Engineer: The binder covers a surface of a DUF4417 domain-containing protein made of short helical stretches, their neighbouring loops and the end of the chain.

The target sequence is: MNERLRTDFSYKLQLLENVELSDGWLQMPIIKASKLIPSSLVGFNYAKSTKEFNKGVHFYIDDYQFERLWNSPERYIGLLKKFQVVFTPDFSLYMDMPKPIQIYNVYRSRLLGAYWQSEGISVIPTLSWSDENSYDFAFDGIEIGSTVTVSTVGILKSKEAKKCWISGMKEVIKRIKPKEIILYGQEIEFDYGDIKVIKFKNTNTERFGN

The starting binder is: EEPFNWRENPEEGKRALRHHLYRYKGFTLEQLDEESPEQFSEEEMVNAYNLMEDDPDFDFSILDR

This is the structural model for those sequences.
């Protein structure tokens, strides 16, 4: 019965118990649609110190700030339940990462989000992508019509990054057909059509290393 | 439930800062000697402490050189 227990914990397989998987070959954990829109945001890096819980938790911060959610996922349920809504972690998808690592980072975000939902937490999926070859896995595991969150942080630094963002954003709309989009960061020119866009400014600055 | 206060716990504050800079920001041991909690916000120091507490396998003897 418990012969695989250590291996299951190493790969977080215990989190799948009440989680649905997508039908495709990837078997991506499915995040169910949520309609709860946060009134304001706090970064996960400050979630333990805030005294205000009528906020959404965002993950538009460096990956090391939230790797502990993957390392010890059960430990943080009590904290996350306090908040209005929690975005899924934004594990990085760099163009030069091998595709298996990109897929794994999407999988980790989806699994944590679905696990949180199974524990009664309101969740909004964070969508990110690399090149066009990522769309099939990057947009898997999202219920059609869901509210989603995306970020423009860092994309205005190059024309290539902006072009990549625009191309992927068109695919988000085509594949997921979101009713609402939560946009974090500076606005760029983009035609969202009839989709409601809720905007939050990038307020997170890190000073460590100065 | 009270946030960590480095001014009331200066040795823990120093330990948390050195752990954060070494472990996550790539500082060398020599560079750590030039940094102190006064150079960072209260929120940054709380974050550093919480990350240190969540890194139980870190070998702090590395920082004692």
């Amino acid at each position: 019965m418990n012969e695989r227990l250590r291996t299951d914990f190493s790969y977080k397989l215990q989190l799948l118990e009440n989680v649905e998987l997508s039908d495709g070959w990837l078997q991506m954990p499915i995040i169910k649609a949520s309609k709860l829109i946060p009134s304001s945001l706090v970064g996960f890096n400050y979630a333990k110190s805030t005294k205000e819980f009528n906020k959404g938790v965002h993950f538009y911060i460096d990956d090391y700030q939230f790797e502990r959610l993957w390392n010890s996922p059960e430990r943080y349920i009590g904290l996350l339940k306090k908040f209005q809504v929690v975005f899924t972690p934004d594990f990085s998808l760099y163009m030069d990462m091998p595709k298996p690592i990109q897929i794994y980072n999407v999988y980790r975000s989806r699994l944590l989000g679905a696990y949180w939902q199974s524990e009664g937490i309101s969740v909004i999926p964070t969508l990110s992508w690399s090149d066009e070859n990522s769309y099939d896995f990057a947009f898997d595991g999202i219920e059609i019509g869901s509210t989603v969150t995306v970020s423009t942080v860092g994309i205005l630094k190059s024309k290539e990054a902006k072009k990549c963002w625009i191309s992927g954003m068109k695919e988000v709309i085509k594949r997921i057909k979101p009713k609402e989009i939560i946009l974090y960061g500076q606005e760029i020119e983009f035609d969202y059509g009839d989709i409601k866009v809720i905007k939050f400014k990038n307020t997170n600055t890190e000073r460590f290393g100065n | 439930e009270e946030p960590f206060n480095w001014r009331e716990n200066p040795e823990e504050g120093k330990r948390a800062l050195r752990h954060h800079l070494y472990r996550y920001k790539g500082f060398t041991l020599e560079q750590l000697d030039e940094e102190s909690p006064e150079q960072f916000s209260e929120e940054e120091m709380v974050n550093a402490y919480n990350l240190m507490e969540d890194d139980p396998d870190f070998d702090f003897s590395i920082l004692d050189r």

What holds them together?

Analyst: The binder's first helix lies against target Tyr64 and Phe208, and its Phe40 loop meets target Arg207 and Phe208. Its third helix runs past target Tyr46 and Ser49 toward the basic Lys48, Arg68 and Arg75. All structures and effects on binding here come from computation, not measurement.

Engineer: The first step makes the replacements P3N, K25L and D54F. What happens?

Analyst: Affinity is expected to drop. The variant has no reliable placement, so its contacts are unknown. Binder Pro3 only grazes the target, but Lys25 lies against target Tyr64 and Phe208, and Asp54 forms salt bridges with target Lys48, Arg68 and Arg75. Losing that charge may matter, though the replacements cannot be separated.

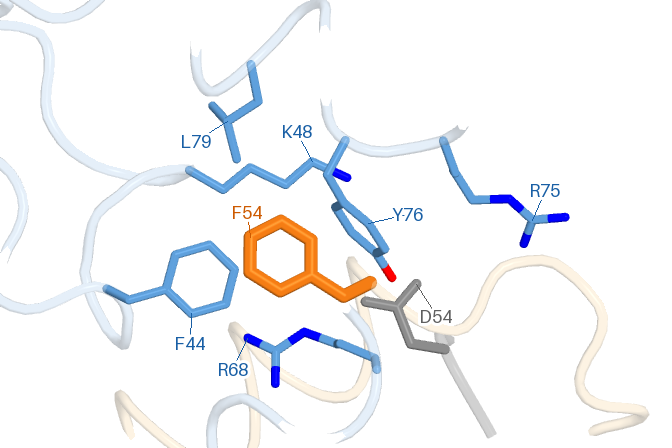
D54F near target Lys48, Arg68, Arg75 and Tyr76, with the old side chain gray, the new one orange and target residues blue. Each close-up shows one of several predicted models, with close polar atoms joined by dashes; only those that persist from model to model count as bonds in the text.

Engineer: What about E35R, F40W and E53R?

Analyst: These are expected to reduce affinity, and the binding pose is uncertain. Neither binder glutamate has a steady target contact, while Phe40 rests against target Arg207 and Phe208. Tryptophan could be too bulky there, or the added positive charge could be unwelcome near a basic surface.

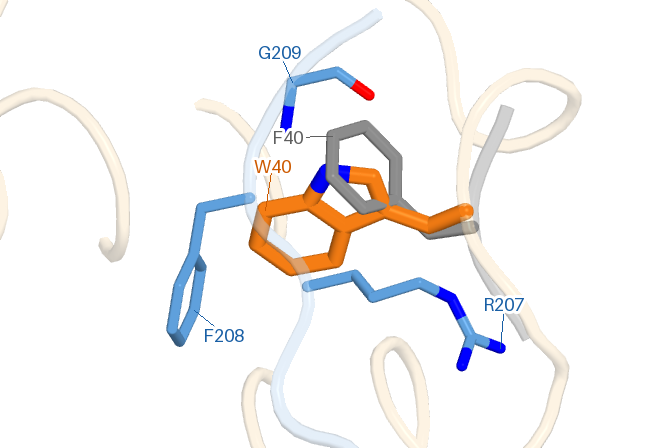
F40W beside target Arg207, Phe208 and Gly209.

Engineer: And N50D, in the third helix?

Analyst: It is expected to enhance affinity greatly. Binder Asn50 simply leans on target Lys48. Aspartate, similar in size but charged, forms salt bridges with target Lys48, Arg68 and Arg75 and a hydrogen bond to Tyr76. Binder Asp54 gives up its bridges to those arginines, while Asn47 gains a hydrogen bond to target Arg68. Position 50 seems well placed to put a carboxylate into the basic cluster. This becomes the working design.

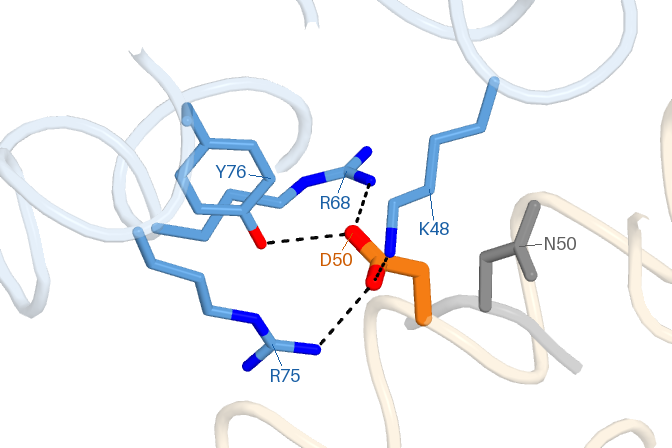
N50D among target Lys48, Arg68, Arg75 and Tyr76.

Engineer: How does F40M fare?

Analyst: A large loss of affinity is expected. Binder Phe40 sits against target Phe208, and with methionine the complex cannot be modelled with confidence. Both side chains are hydrophobic, so the ring's flat, rigid shape probably matters, for the contact or for holding the binder's loop.

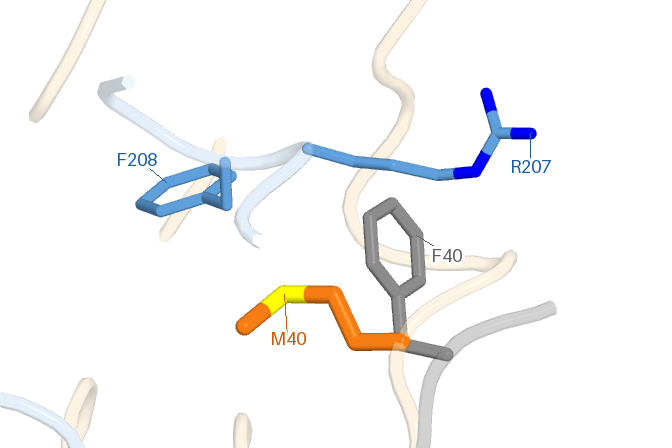
F40M next to target Arg207 and Phe208.

Engineer: Next come L17F, E35Y and S41T.

Analyst: Together they are expected to enhance affinity. Binder Leu17 touches target Phe208, whereas Phe17 has no steady contact. Tyr35 reaches that ring, which Glu35 does not, and Thr41 just brushes target Arg207. Binder Phe27 also joins in around target Phe208, and Lys25 and Gln39 gain hydrogen bonds with target Arg207 involving backbone atoms. The target's tail may be better enclosed, but no single replacement can take the credit. All three enter the working design.

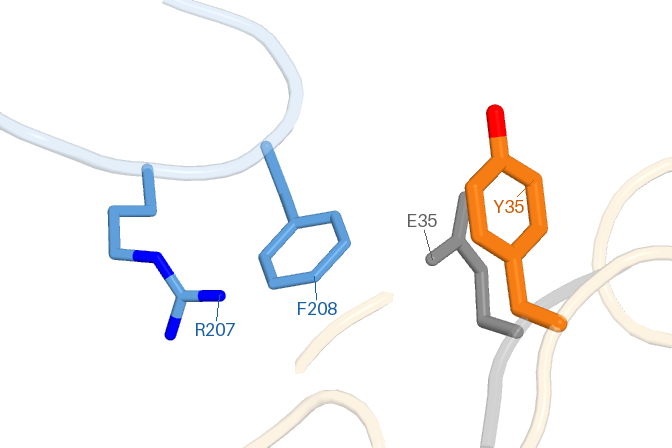
E35Y with target Arg207 and Phe208.

Engineer: What do F27V, E44H and L51Y do?

Analyst: They are expected to reduce affinity sharply, and no dependable pose emerges. In the working design, Phe27 touches target Phe208, Glu44 pairs with target Arg207, and Leu51 nestles among target Tyr64, Gln65 and Arg68. Losing the salt bridge or crowding position 51 could be responsible.

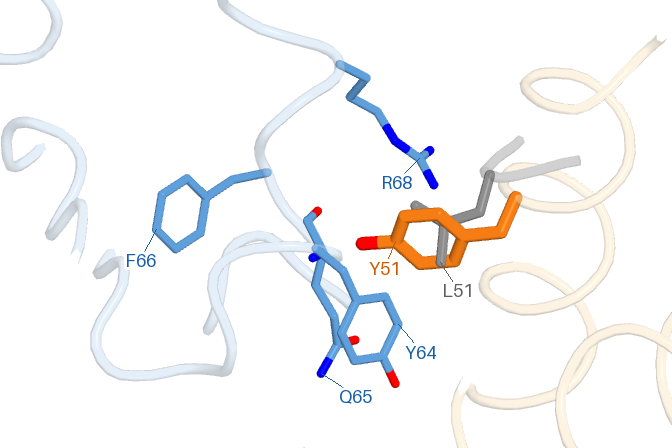
L51Y near target Tyr64, Gln65 and Arg68.

Engineer: And F27K, E43R and L51I?

Analyst: Expected affinity stays about the same. Binder Lys27 trades the ring contact with target Phe208 for a hydrogen bond to its backbone. Arg43 keeps target Tyr46 but loses Ser49, and Ile51 keeps target Tyr64 and Arg68 but loses Gln65. Each retains some contact, which may explain the tolerance. The working design is unchanged.

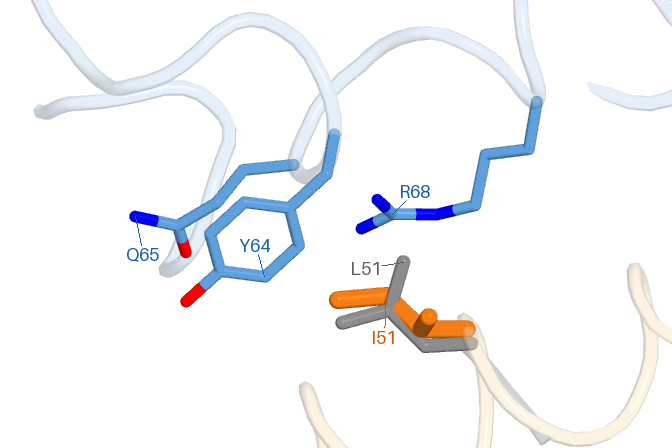
L51I beside target Tyr64, Gln65 and Arg68.

Engineer: Take Q39Y, N47Q and L51E.

Analyst: Much lower affinity is expected, with no trustworthy model of the complex. Binder Gln39 contacts target Arg207 and Phe208, Asn47 hydrogen-bonds to target Gln65 and Arg68, and Leu51 fills the space beside target Tyr64. A longer amide might misalign those bonds, and glutamate might bury a charge, but neither is examined alone.

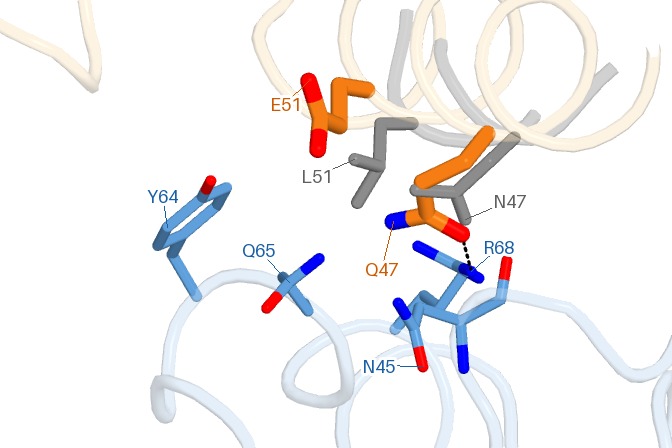
N47Q and L51E with target Asn45, Tyr64, Gln65 and Arg68.

Engineer: What follows from E43Y, D50F and D54Y?

Analyst: These are expected to reduce affinity greatly. The new pose is unresolved, but three acids leave the binder's third helix: Glu43 beside target Tyr46 and Ser49, Asp50 bridging target Lys48 and Arg68, and Asp54, now hydrogen-bonded to target Asn71. Given the effect of N50D, losing Asp50 is a likely contributor.

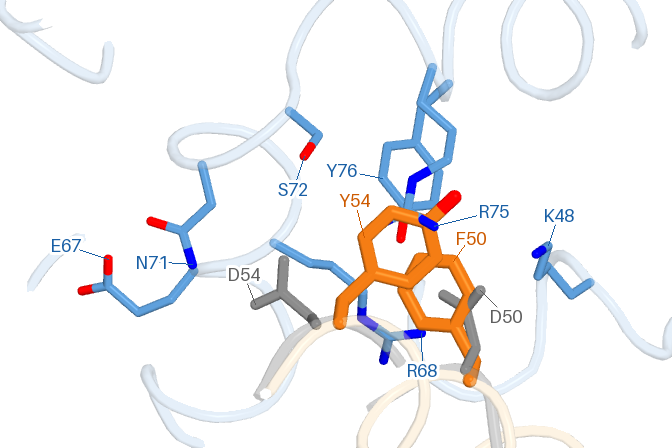
D50F and D54Y, laid onto the working design's pose, near target Lys48, Arg68, Asn71, Arg75 and Tyr76.

Engineer: How about Y24I, in the first helix?

Analyst: Expected affinity falls. Isoleucine still touches target Tyr64, as binder Tyr24 does, but the hydrogen bond to that target residue shifts from binder His20 to Lys25. A broad aromatic face may suit the target's tyrosine better than a short, branched side chain.

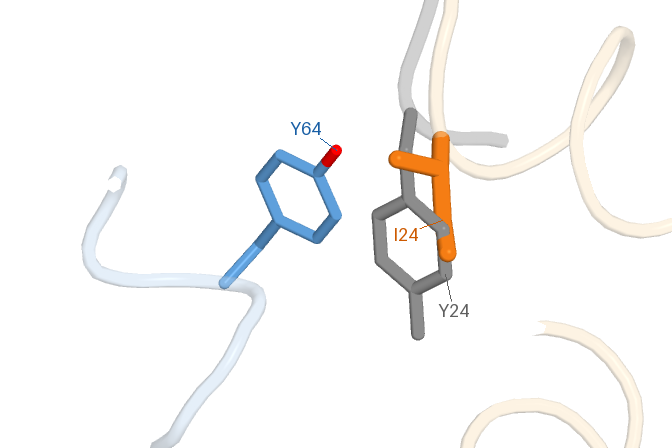
Y24I against target Tyr64.

Engineer: And Y35I?

Analyst: It is expected to leave affinity essentially unchanged. Like the binder's tyrosine, isoleucine reaches target Phe208, although Lys25 loses its hydrogen bond to the backbone of target Arg207. Nonpolar contact seems sufficient here, without a ring. Tyr35 stays.

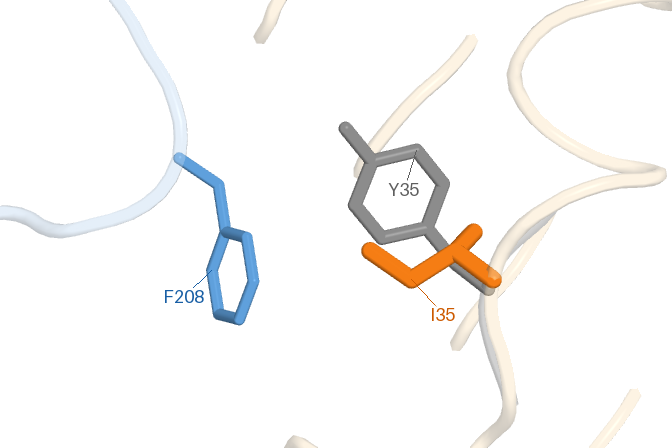
Y35I beside target Phe208.

Engineer: The next step combines F27W, L51I and D54H.

Analyst: That combination is expected to reduce affinity. Binder Trp27 keeps the contact with target Phe208, bonds to its backbone and reaches Asn210, but binder Tyr35 loses touch with Phe208. Ile51 again misses target Gln65. His54 exchanges the hydrogen bond to target Asn71 for bonds to Arg75 and Tyr76. The new contacts may not make up for the lost charge or the rearrangement around target Phe208.

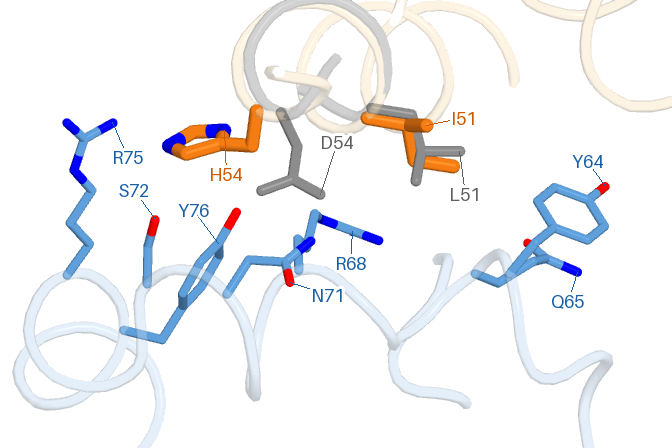
D54H and L51I with target Tyr64, Gln65, Arg68, Asn71, Arg75 and Tyr76.

Engineer: What of F40V, E44A and D54F?

Analyst: A steep fall in affinity is expected. Binder Val40 only skims target Phe208, and Ala44 cannot make the salt bridge to target Arg207. Binder Lys25, Phe27 and Gln39 also lose contacts with the tail, though Phe17 gains one. Phe54 spreads across target Arg68, Asn71, Ser72, Arg75 and Tyr76, without the hydrogen bond. The loosened hold on the tail is a plausible cause.

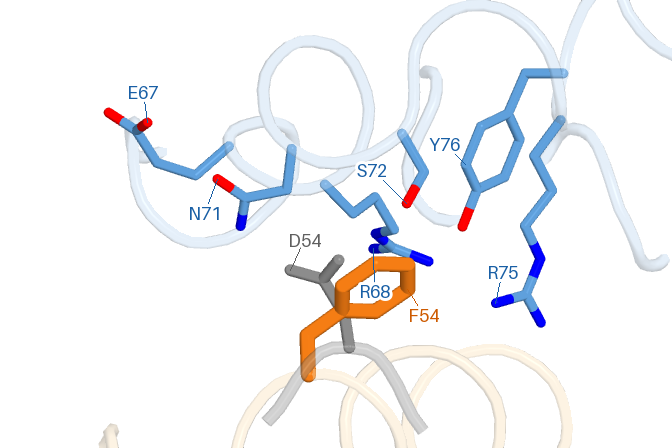
D54F among target Arg68, Asn71, Ser72, Arg75 and Tyr76.

Engineer: And D54Y by itself?

Analyst: It is expected to reduce affinity. Like binder Asp54, tyrosine touches target Arg68 and hydrogen-bonds to Asn71, so the contacts do not explain the difference. The acid may help through longer-range attraction to the basic cluster.

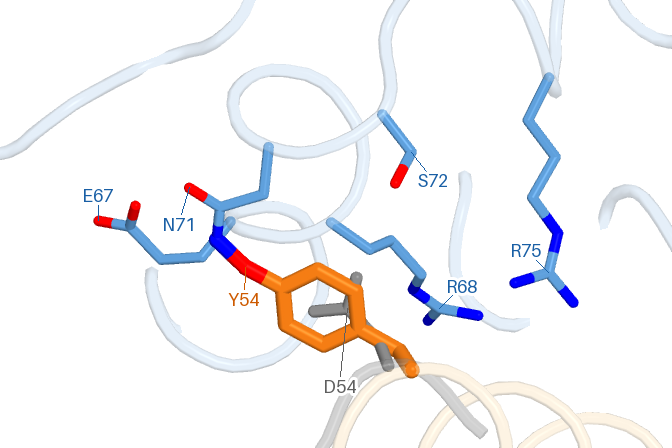
D54Y near target Arg68, Asn71 and Arg75.

Engineer: Now Y24H, L51F and D54N.

Analyst: Affinity is expected to decline markedly. Binder His24 and Phe51 keep their predecessors' partners, although His20 no longer lies as closely against target Tyr64. Asn54 turns from target Arg68 and Asn71 to hydrogen-bond with Arg75 and Tyr76. An altered fit around target Tyr64 and the missing charge could both contribute.

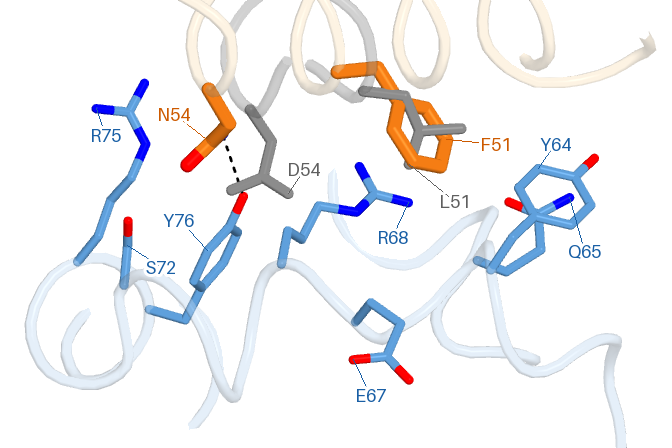
D54N and L51F with target Tyr64, Gln65, Arg68, Arg75 and Tyr76.

Engineer: What does F27K do alone?

Analyst: No real change in affinity is expected. The binder's lysine again replaces ring contact with a hydrogen bond to the backbone of target Phe208, and binder Lys25 gains one to target Tyr64. The exchange appears roughly even. Phe27 remains.

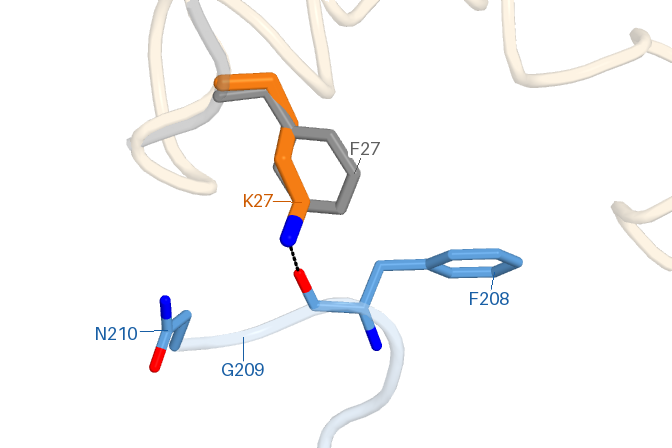
F27K beside target Phe208, Gly209 and Asn210.

Engineer: And L21V?

Analyst: Expected affinity holds about level. Binder Leu21 rests against target Phe208, which the shorter valine scarcely reaches. Binder His20 and Gln39 lose hydrogen bonds, while Lys25 bonds to target Tyr64 and Phe40 touches target Arg207. The neighbours may compensate. The working design keeps Leu21.

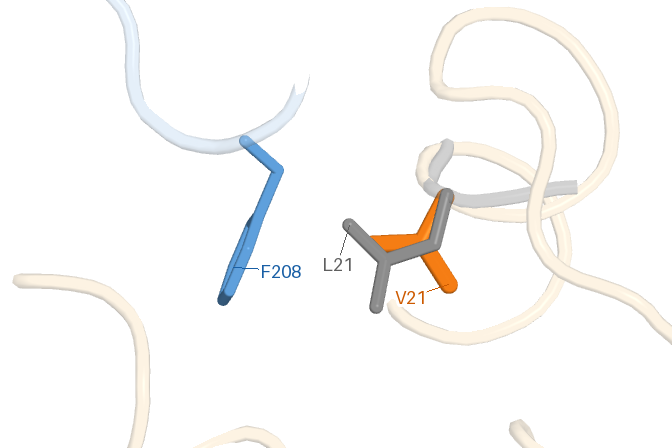
L21V next to target Phe208.

Engineer: How does E43V fare?

Analyst: This replacement is expected to reduce affinity. Valine touches target Tyr46 and Ser49, just as binder Glu43 does, but binder Val46 loses target Ser49 and Gln39 loses target Phe208. Arginine is tolerated here alongside other replacements, so charge is a doubtful explanation. Valine's branching may suit the helix less well than either long side chain.

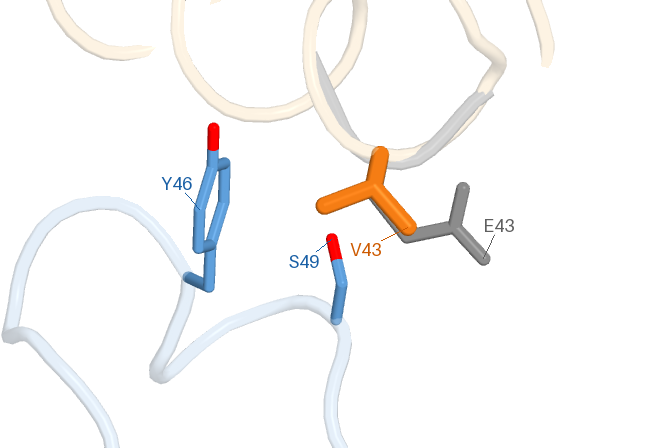
E43V with target Tyr46 and Ser49.

Engineer: Which design comes out best overall?

Analyst: The one carrying N50D, L17F, E35Y and S41T. Its interface is confidently modelled, and it is expected to have much higher affinity than the start.

Its sequence is: EEPFNWRENPEEGKRAFRHHLYRYKGFTLEQLDEYSPEQFTEEEMVNAYDLMEDDPDFDFSILDR

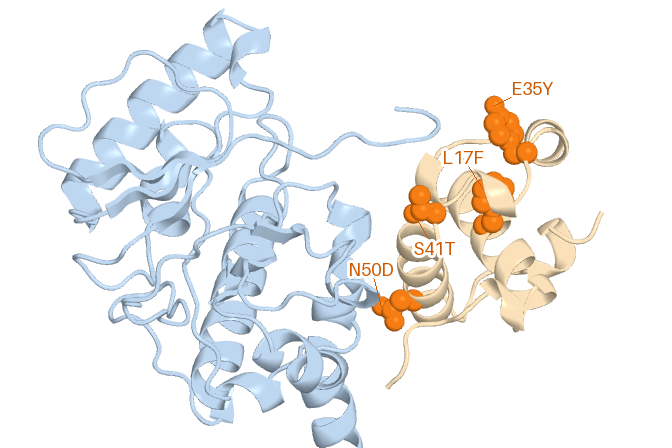
The final complex, with the target pale blue, the binder pale orange and side chains that differ from the start as orange spheres.

Engineer: So what does this target want from a binder?

Analyst: The predictions favor, most clearly, aspartate at binder position 50, facing target Lys48, Arg68 and Tyr76. They also favor keeping Asp54 nearby, where tyrosine lowers expected affinity despite similar contacts.

Around target Phe208 they favor a largely nonpolar enclosure that includes Phe40, for which methionine is a poor substitute. Other members are more forgiving: binder position 21 accepts valine, 27 lysine and 35 isoleucine. Against target Tyr64, the binder's Tyr24 is preferred to isoleucine.

Binder Glu44 pairing with target Arg207, Asn47 bonding to target Gln65 and Arg68, and a leucine-sized aliphatic side chain at 51 also look worth keeping, though that evidence comes only from combined replacements. The predictions argue against removing the acids at 50 and 54, giving up the phenyl ring at 40, or putting short, branched side chains at 24 and 43.